The target was a DUF4377 domain-containing protein from Chryseobacterium.

Target sequence: MKSIATILKGAAPALALFAMTQCTTTTNASAGDEKTFIVGPQTADCTGVAPMKCLQVKENASGNWTNFYSNIEGFTYEPGYEYVLKVKTEKIANPPADGSSIKYTLLKQVSKTKKTAVAANEKTLIVGPQTVDCSAGAGRMKCLQVKENDSENWTNFYSSIEGFTYEPGYEYVLKVKTEKIENPPADASSIRYTLVEQVSKTKK

Starting minibinder sequence: SNNTRFYPIGLGDLEVEMFVDDDLSDSEIMILRKILQEALAYIESMKGKVDDEEKRLEQIEIVKEALKYVDELEARIKARKANQ

All complexes were modelled, so the structures and binding outcomes are predictions rather than measurements.

## Mutant 1

Entry note: the E15L+D23P+L24I+E28A variant was predicted to bind far less tightly than the starting design, the first reference. It could not be placed reliably on the target. In the reference, binder E15 hydrogen-bonded to target Y81, while binder E28 hydrogen-bonded to target T36 and formed a salt bridge with K86. Leucine and alanine side chains cannot make those bonds, though the loop swaps at 23 and 24 may also have hurt.

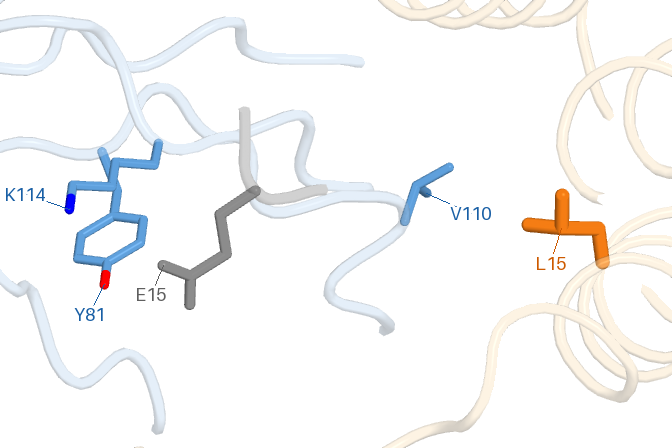
E15L overlaid on the reference pose near target Y81, V110 and K114, with the old side chain gray, the new one orange and target residues blue. Throughout, dashed lines are the polar contacts of just the one model drawn; the text goes by what most predictions agree on, which may be fewer bonds.

## Mutant 2

The D13E+F19I variant bound far worse, according to the prediction, and had no dependable pose. Binder D13 had only grazed target K114 and T116, and binder F19, on the second strand, had paired its backbone with target V110. Those contacts did not explain so large a loss.

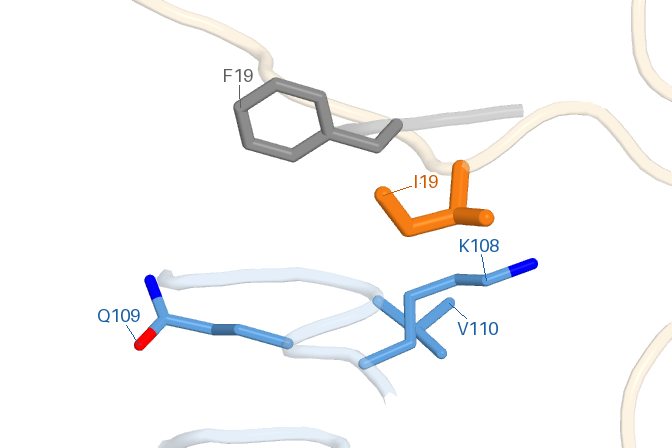
F19I overlaid on the reference pose near target K108, Q109 and V110.

## Mutant 3

For E15L+E17Q+L24R+E28M, the predicted strength of binding shrank sharply, and the placement was again uncertain. The binder lost the carboxylates at 15 and 28 once more, and a charged arginine replaced L24, which had rested against the hydrophobic target V110. Any of these could have contributed.

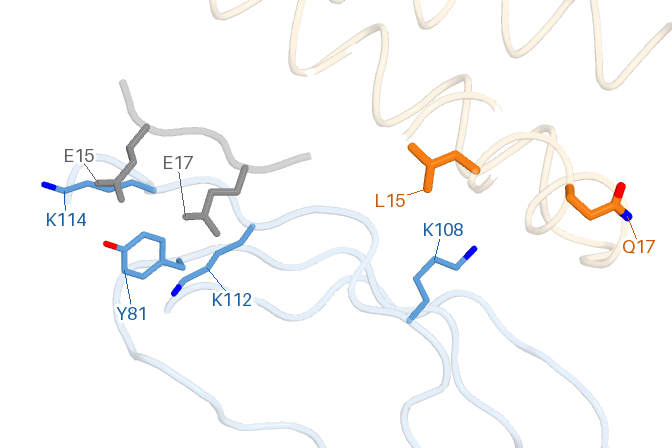
E15L and E17Q overlaid on the reference pose near target Y81, K108, K112 and K114.

## Mutant 4

When it came to E17D+D23Q+E28H+I35N, modelled binding got much worse, with no trustworthy pose. Histidine at binder position 28 could not supply the salt bridge to target K86. Aspartate, a poor strand former, may also have unsettled the backbone pairing of binder position 17 with target K112.

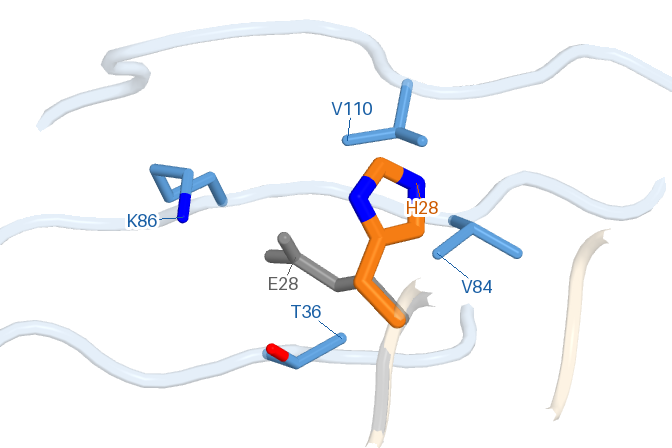
E28H overlaid on the reference pose near target T36, V84, K86 and V110.

## Mutant 5

With F19I alone engineered into the binder, the target was predicted to find it a tighter partner. Binder I19 kept the backbone hydrogen bond to target V110 and added packing against K108. Isoleucine suits a strand and can lie along the aliphatic part of a lysine, which may explain the gain. By comparison, the loss in mutant 2 appeared to depend on D13E, at least in that background. This mutant became the reference.

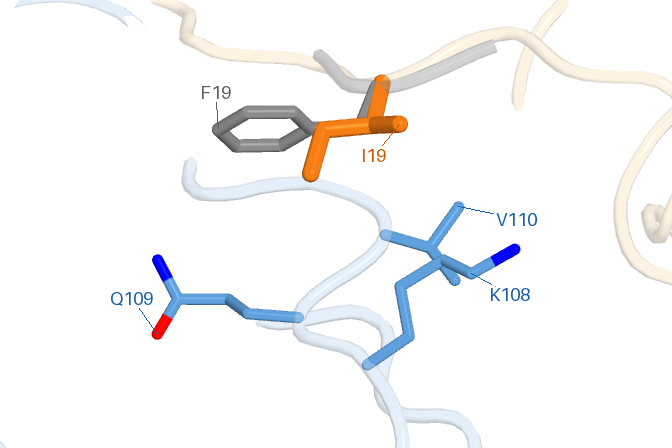
F19I near target K108, Q109 and V110, with the old binder overlaid on the new pose.

## Mutant 6

Carrying P8T+S27L, the binder formed a stronger predicted interaction than the reference did. On its first helix, S27 had only brushed target T36, whereas the larger, nonpolar leucine settled against it. The pose shifted, and binder E15 gained a salt bridge to target K114. Binder position 8 made no lasting contact either way, but removing proline may have helped the first strand. Both swaps were carried forward, their contributions unresolved.

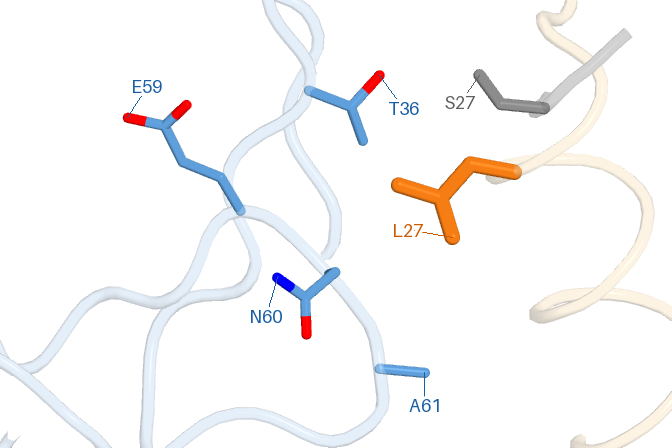
S27L near target T36, E59, N60 and A61.

## Mutant 7

Entry note: the D13E+S25T+I31L+L73V variant was computed to bind more tightly than the reference. In a shifted pose, binder L31 reached target V84 as well as I38, and the longer binder E13 lay against target T116. Binder T25 stayed marginal, and V73 had no regular contact. Fuller coverage of the hydrophobic patch was a plausible cause, although no swap was isolated. D13E was evidently tolerable in this setting. All four entered the reference.

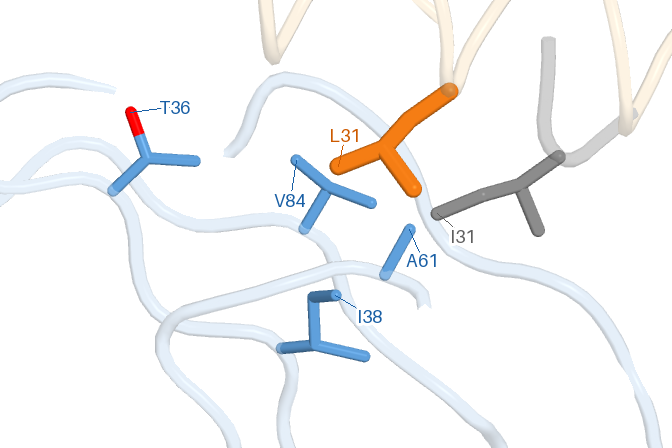
I31L near target T36, I38, A61 and V84.

## Mutant 8

The K55E variant bound about equally well in the prediction. On the binder's second helix, K55 had skimmed target S3; glutamate hydrogen-bonded to that residue's backbone and leaned on target K2. Contacts with a possibly flexible chain end may be worth little. The swap was not kept.

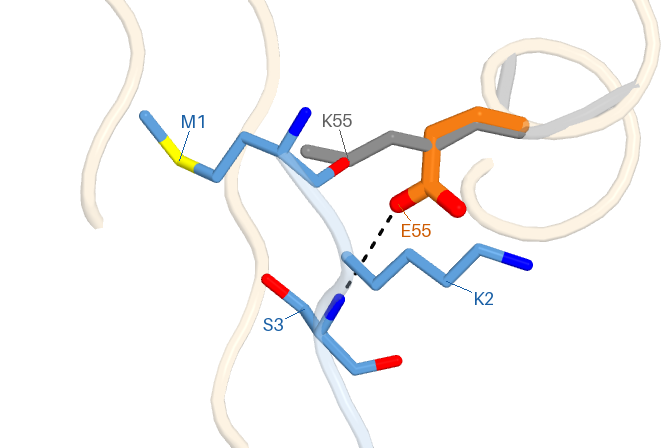
K55E near target M1, K2 and S3, with the old binder overlaid on the new pose.

## Mutant 9

For E17K+D23F+L31F+E65L, the computed strength of binding fell steeply. Binder F31 still met target I38 but lost V84, suggesting that the ring fitted less well than leucine. Binder K17 kept its backbone bond to target K112 but lost the packing there, and put like charges close together. The pose moved, and new contacts from binder L27 and M30 to target A61, and from binder E38 to target K115, did not compensate. The reference stood.

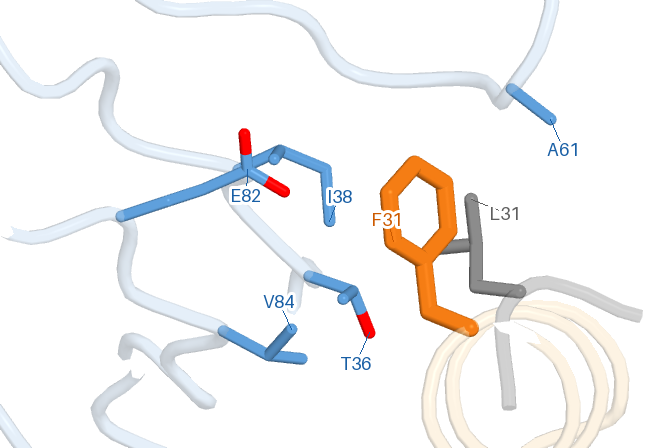
L31F near target T36, I38, A61, E82 and V84.

## Mutant 10

When it came to E15D+E28H, predicted binding got worse. Both binder positions kept their hydrogen bonds, to target Y81 and T36 respectively, but their salt bridges to target K114 and K86 disappeared. Aspartate was probably too short, and histidine lacked the negative charge. Packing persisted, which suggested that at least one charge pair mattered. Neither swap was kept.

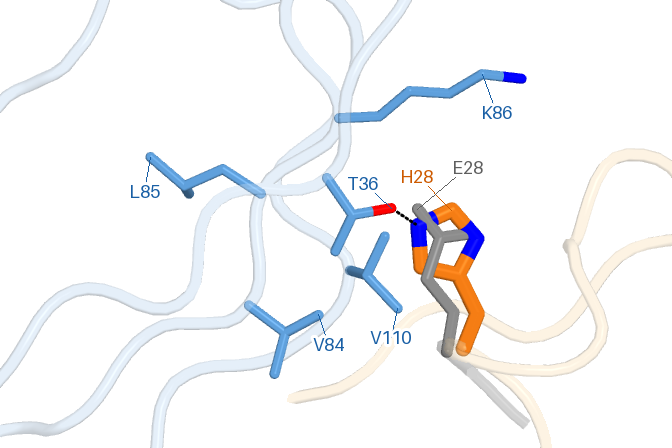
E28H near target T36, V84, L85, K86 and V110.

## Mutant 11

With M18V+I19E+V63A+V73S built in, the target was expected to find the binder an essentially unchanged partner. The shorter binder V18 drew back from target S111, while E19 preserved isoleucine's contacts. Binder D21 and D23 added contacts with target K108, perhaps offsetting the loss. Positions 63 and 73 had no consistent target contact. The reference was retained.

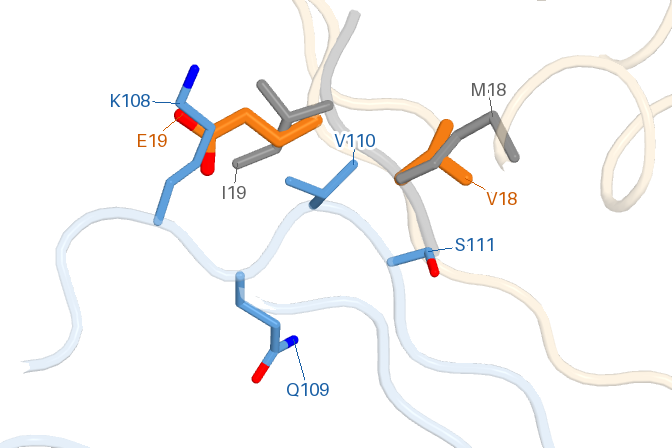
I19E and M18V near target K108, Q109, V110 and S111.

## Mutant 12

Carrying I19E alone, the binder formed a modelled interaction that roughly matched the reference's. Like isoleucine, glutamate lay against target K108 and paired its backbone with V110; no salt bridge appeared. Reaching K108, which phenylalanine had not done, seemed more important than hydrophobicity or branching. I19 stayed.

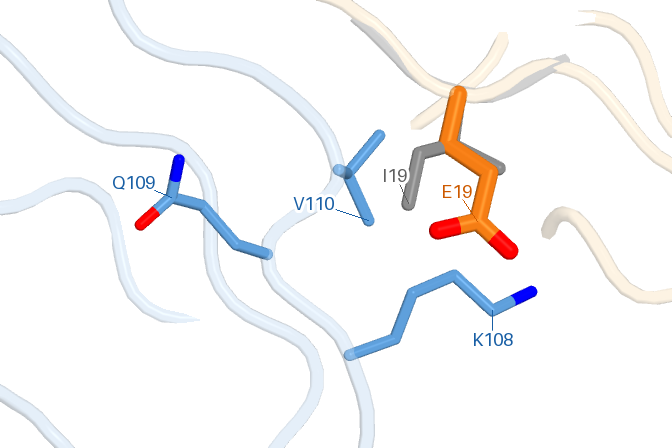
I19E near target K108, Q109 and V110, with the old binder overlaid on the new pose.

## Mutant 13

Entry note: the Y7F+T8S+G12E+D51E variant was predicted to bind about as tightly as the reference. Binder positions 8 and 12 lost faint contacts with target T6 and S3, and positions 7 and 51 had no stable ones to lose. These peripheral sites appeared tolerant, and the swaps were set aside.

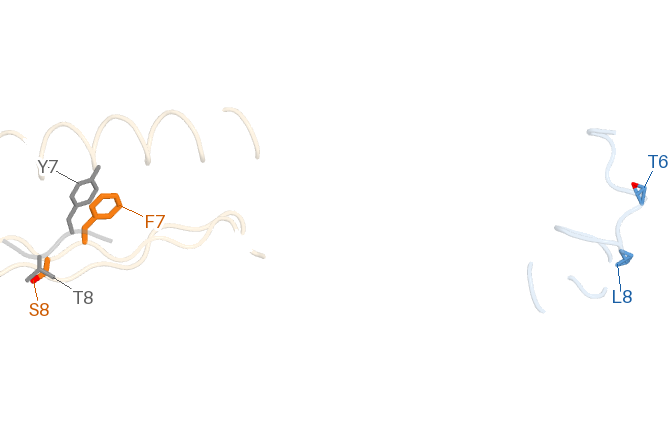
T8S and Y7F near target T6 and L8.

## Mutant 14

The G12E+K55Y variant bound about equally, as modelled. Both binder positions lost their glancing contact with target S3, and the pose shifted. As in mutant 8, the target's N-terminal tip seemed to contribute little. The reference did not change.

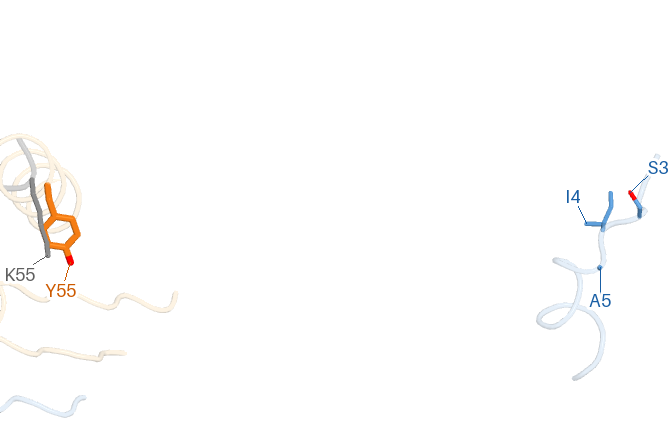
K55Y near target S3, I4 and A5.

## Mutant 15

For L32V, the predicted strength of binding persisted. The smaller valine on the binder's first helix scarcely reached target V110, and binder M18 lost its packing with target S111. The contacts did not explain why this cost so little. L32 was retained.

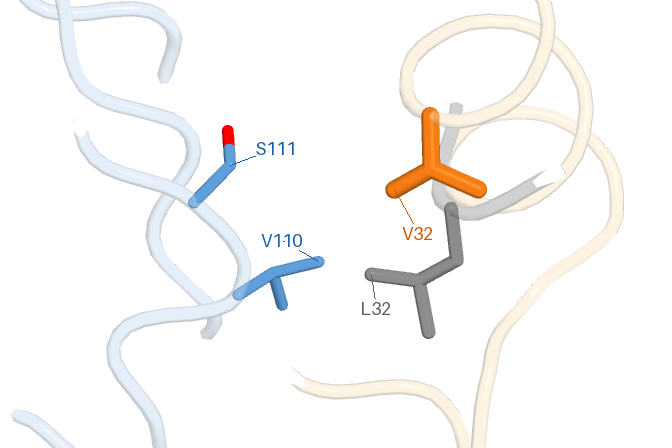
L32V near target V110 and S111.

## Mutant 16

When it came to M18Y+D23E, computed binding got far worse. Yet binder Y18 still sat against target S111, binder E23 kept the backbone hydrogen bond to target K86, and binder E13 gained a salt bridge to target K114. The contacts left the drop unexplained; crowding by tyrosine or a disturbed loop were only guesses. Both swaps were dropped.

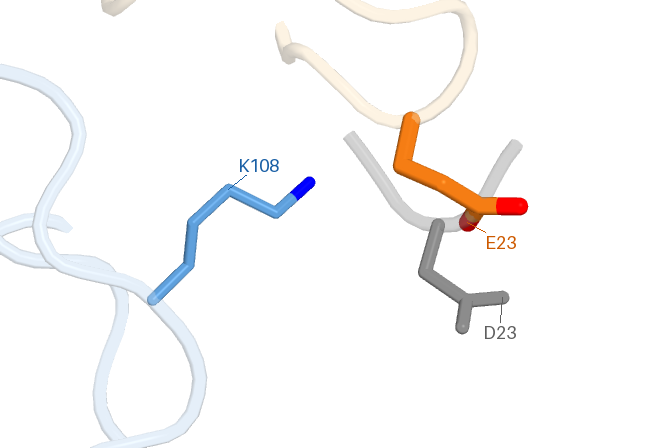
D23E near target K108.

## Mutant 17

With V73T engineered in, the target was predicted to find the binder much the same partner. Neither side chain at this second-helix position engaged the target steadily. The salt bridge from binder E13 to target K114 appeared again without evident benefit, and the swap was not kept.

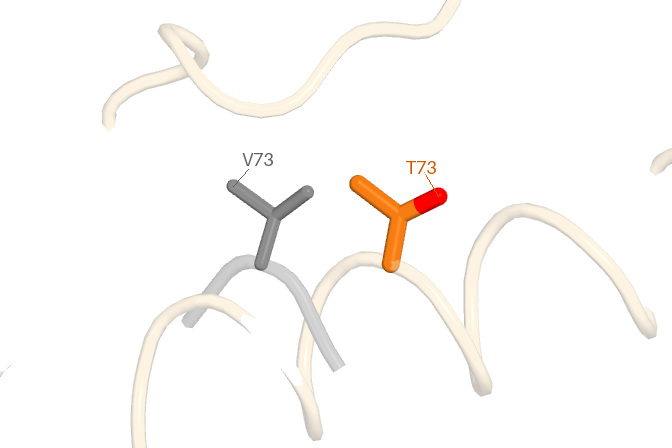
V73T, with no target residue close enough to be drawn.

## Final design

Mutant 7 ranked best overall, carrying P8T+D13E+F19I+S25T+S27L+I31L+L73V relative to the start. Its predicted binding was far better than the starting design's, and its interface was modelled with confidence.

Final sequence: SNNTRFYTIGLGELEVEMIVDDDLTDLEIMLLRKILQEALAYIESMKGKVDDEEKRLEQIEIVKEALKYVDEVEARIKARKANQ

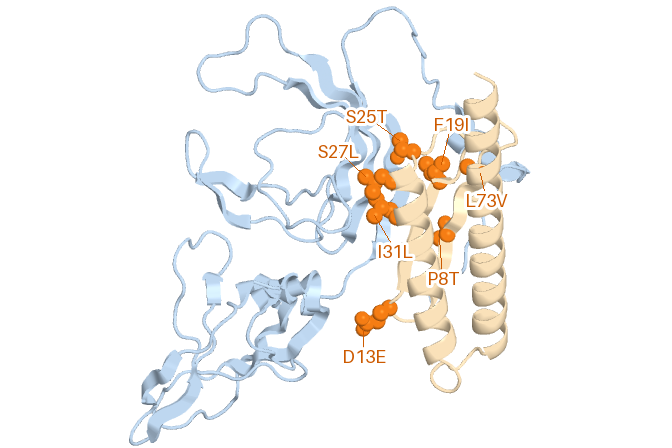
The whole final complex, with the target pale blue, the binder pale orange and side chains that differ from the start as orange spheres.

## What the target wants

The predictions favored a binder strand whose positions 15, 17 and 19 paired through the backbone with target K114, K112 and V110. At 19, they favored a side chain lying against target K108: isoleucine gave the only gain traced to a single swap, and glutamate served about as well.

They also favored acidic binder residues facing target lysines, chiefly E15 at K114 and Y81, and E28 at K86 and T36. Binder D21 paired with target K108 but was never varied. On the first helix, the better designs placed leucine at 27 against target T36 and at 31 across I38 and V84, while leucine or valine sufficed at 32.

Replacing E15 or E28, putting lysine or aspartate at 17, adding aromatic rings at 18 or 31, and altering D23 or L24 all looked best avoided, though each was tested only alongside other swaps. Changes facing the target's N-terminal tip brought no predicted gain.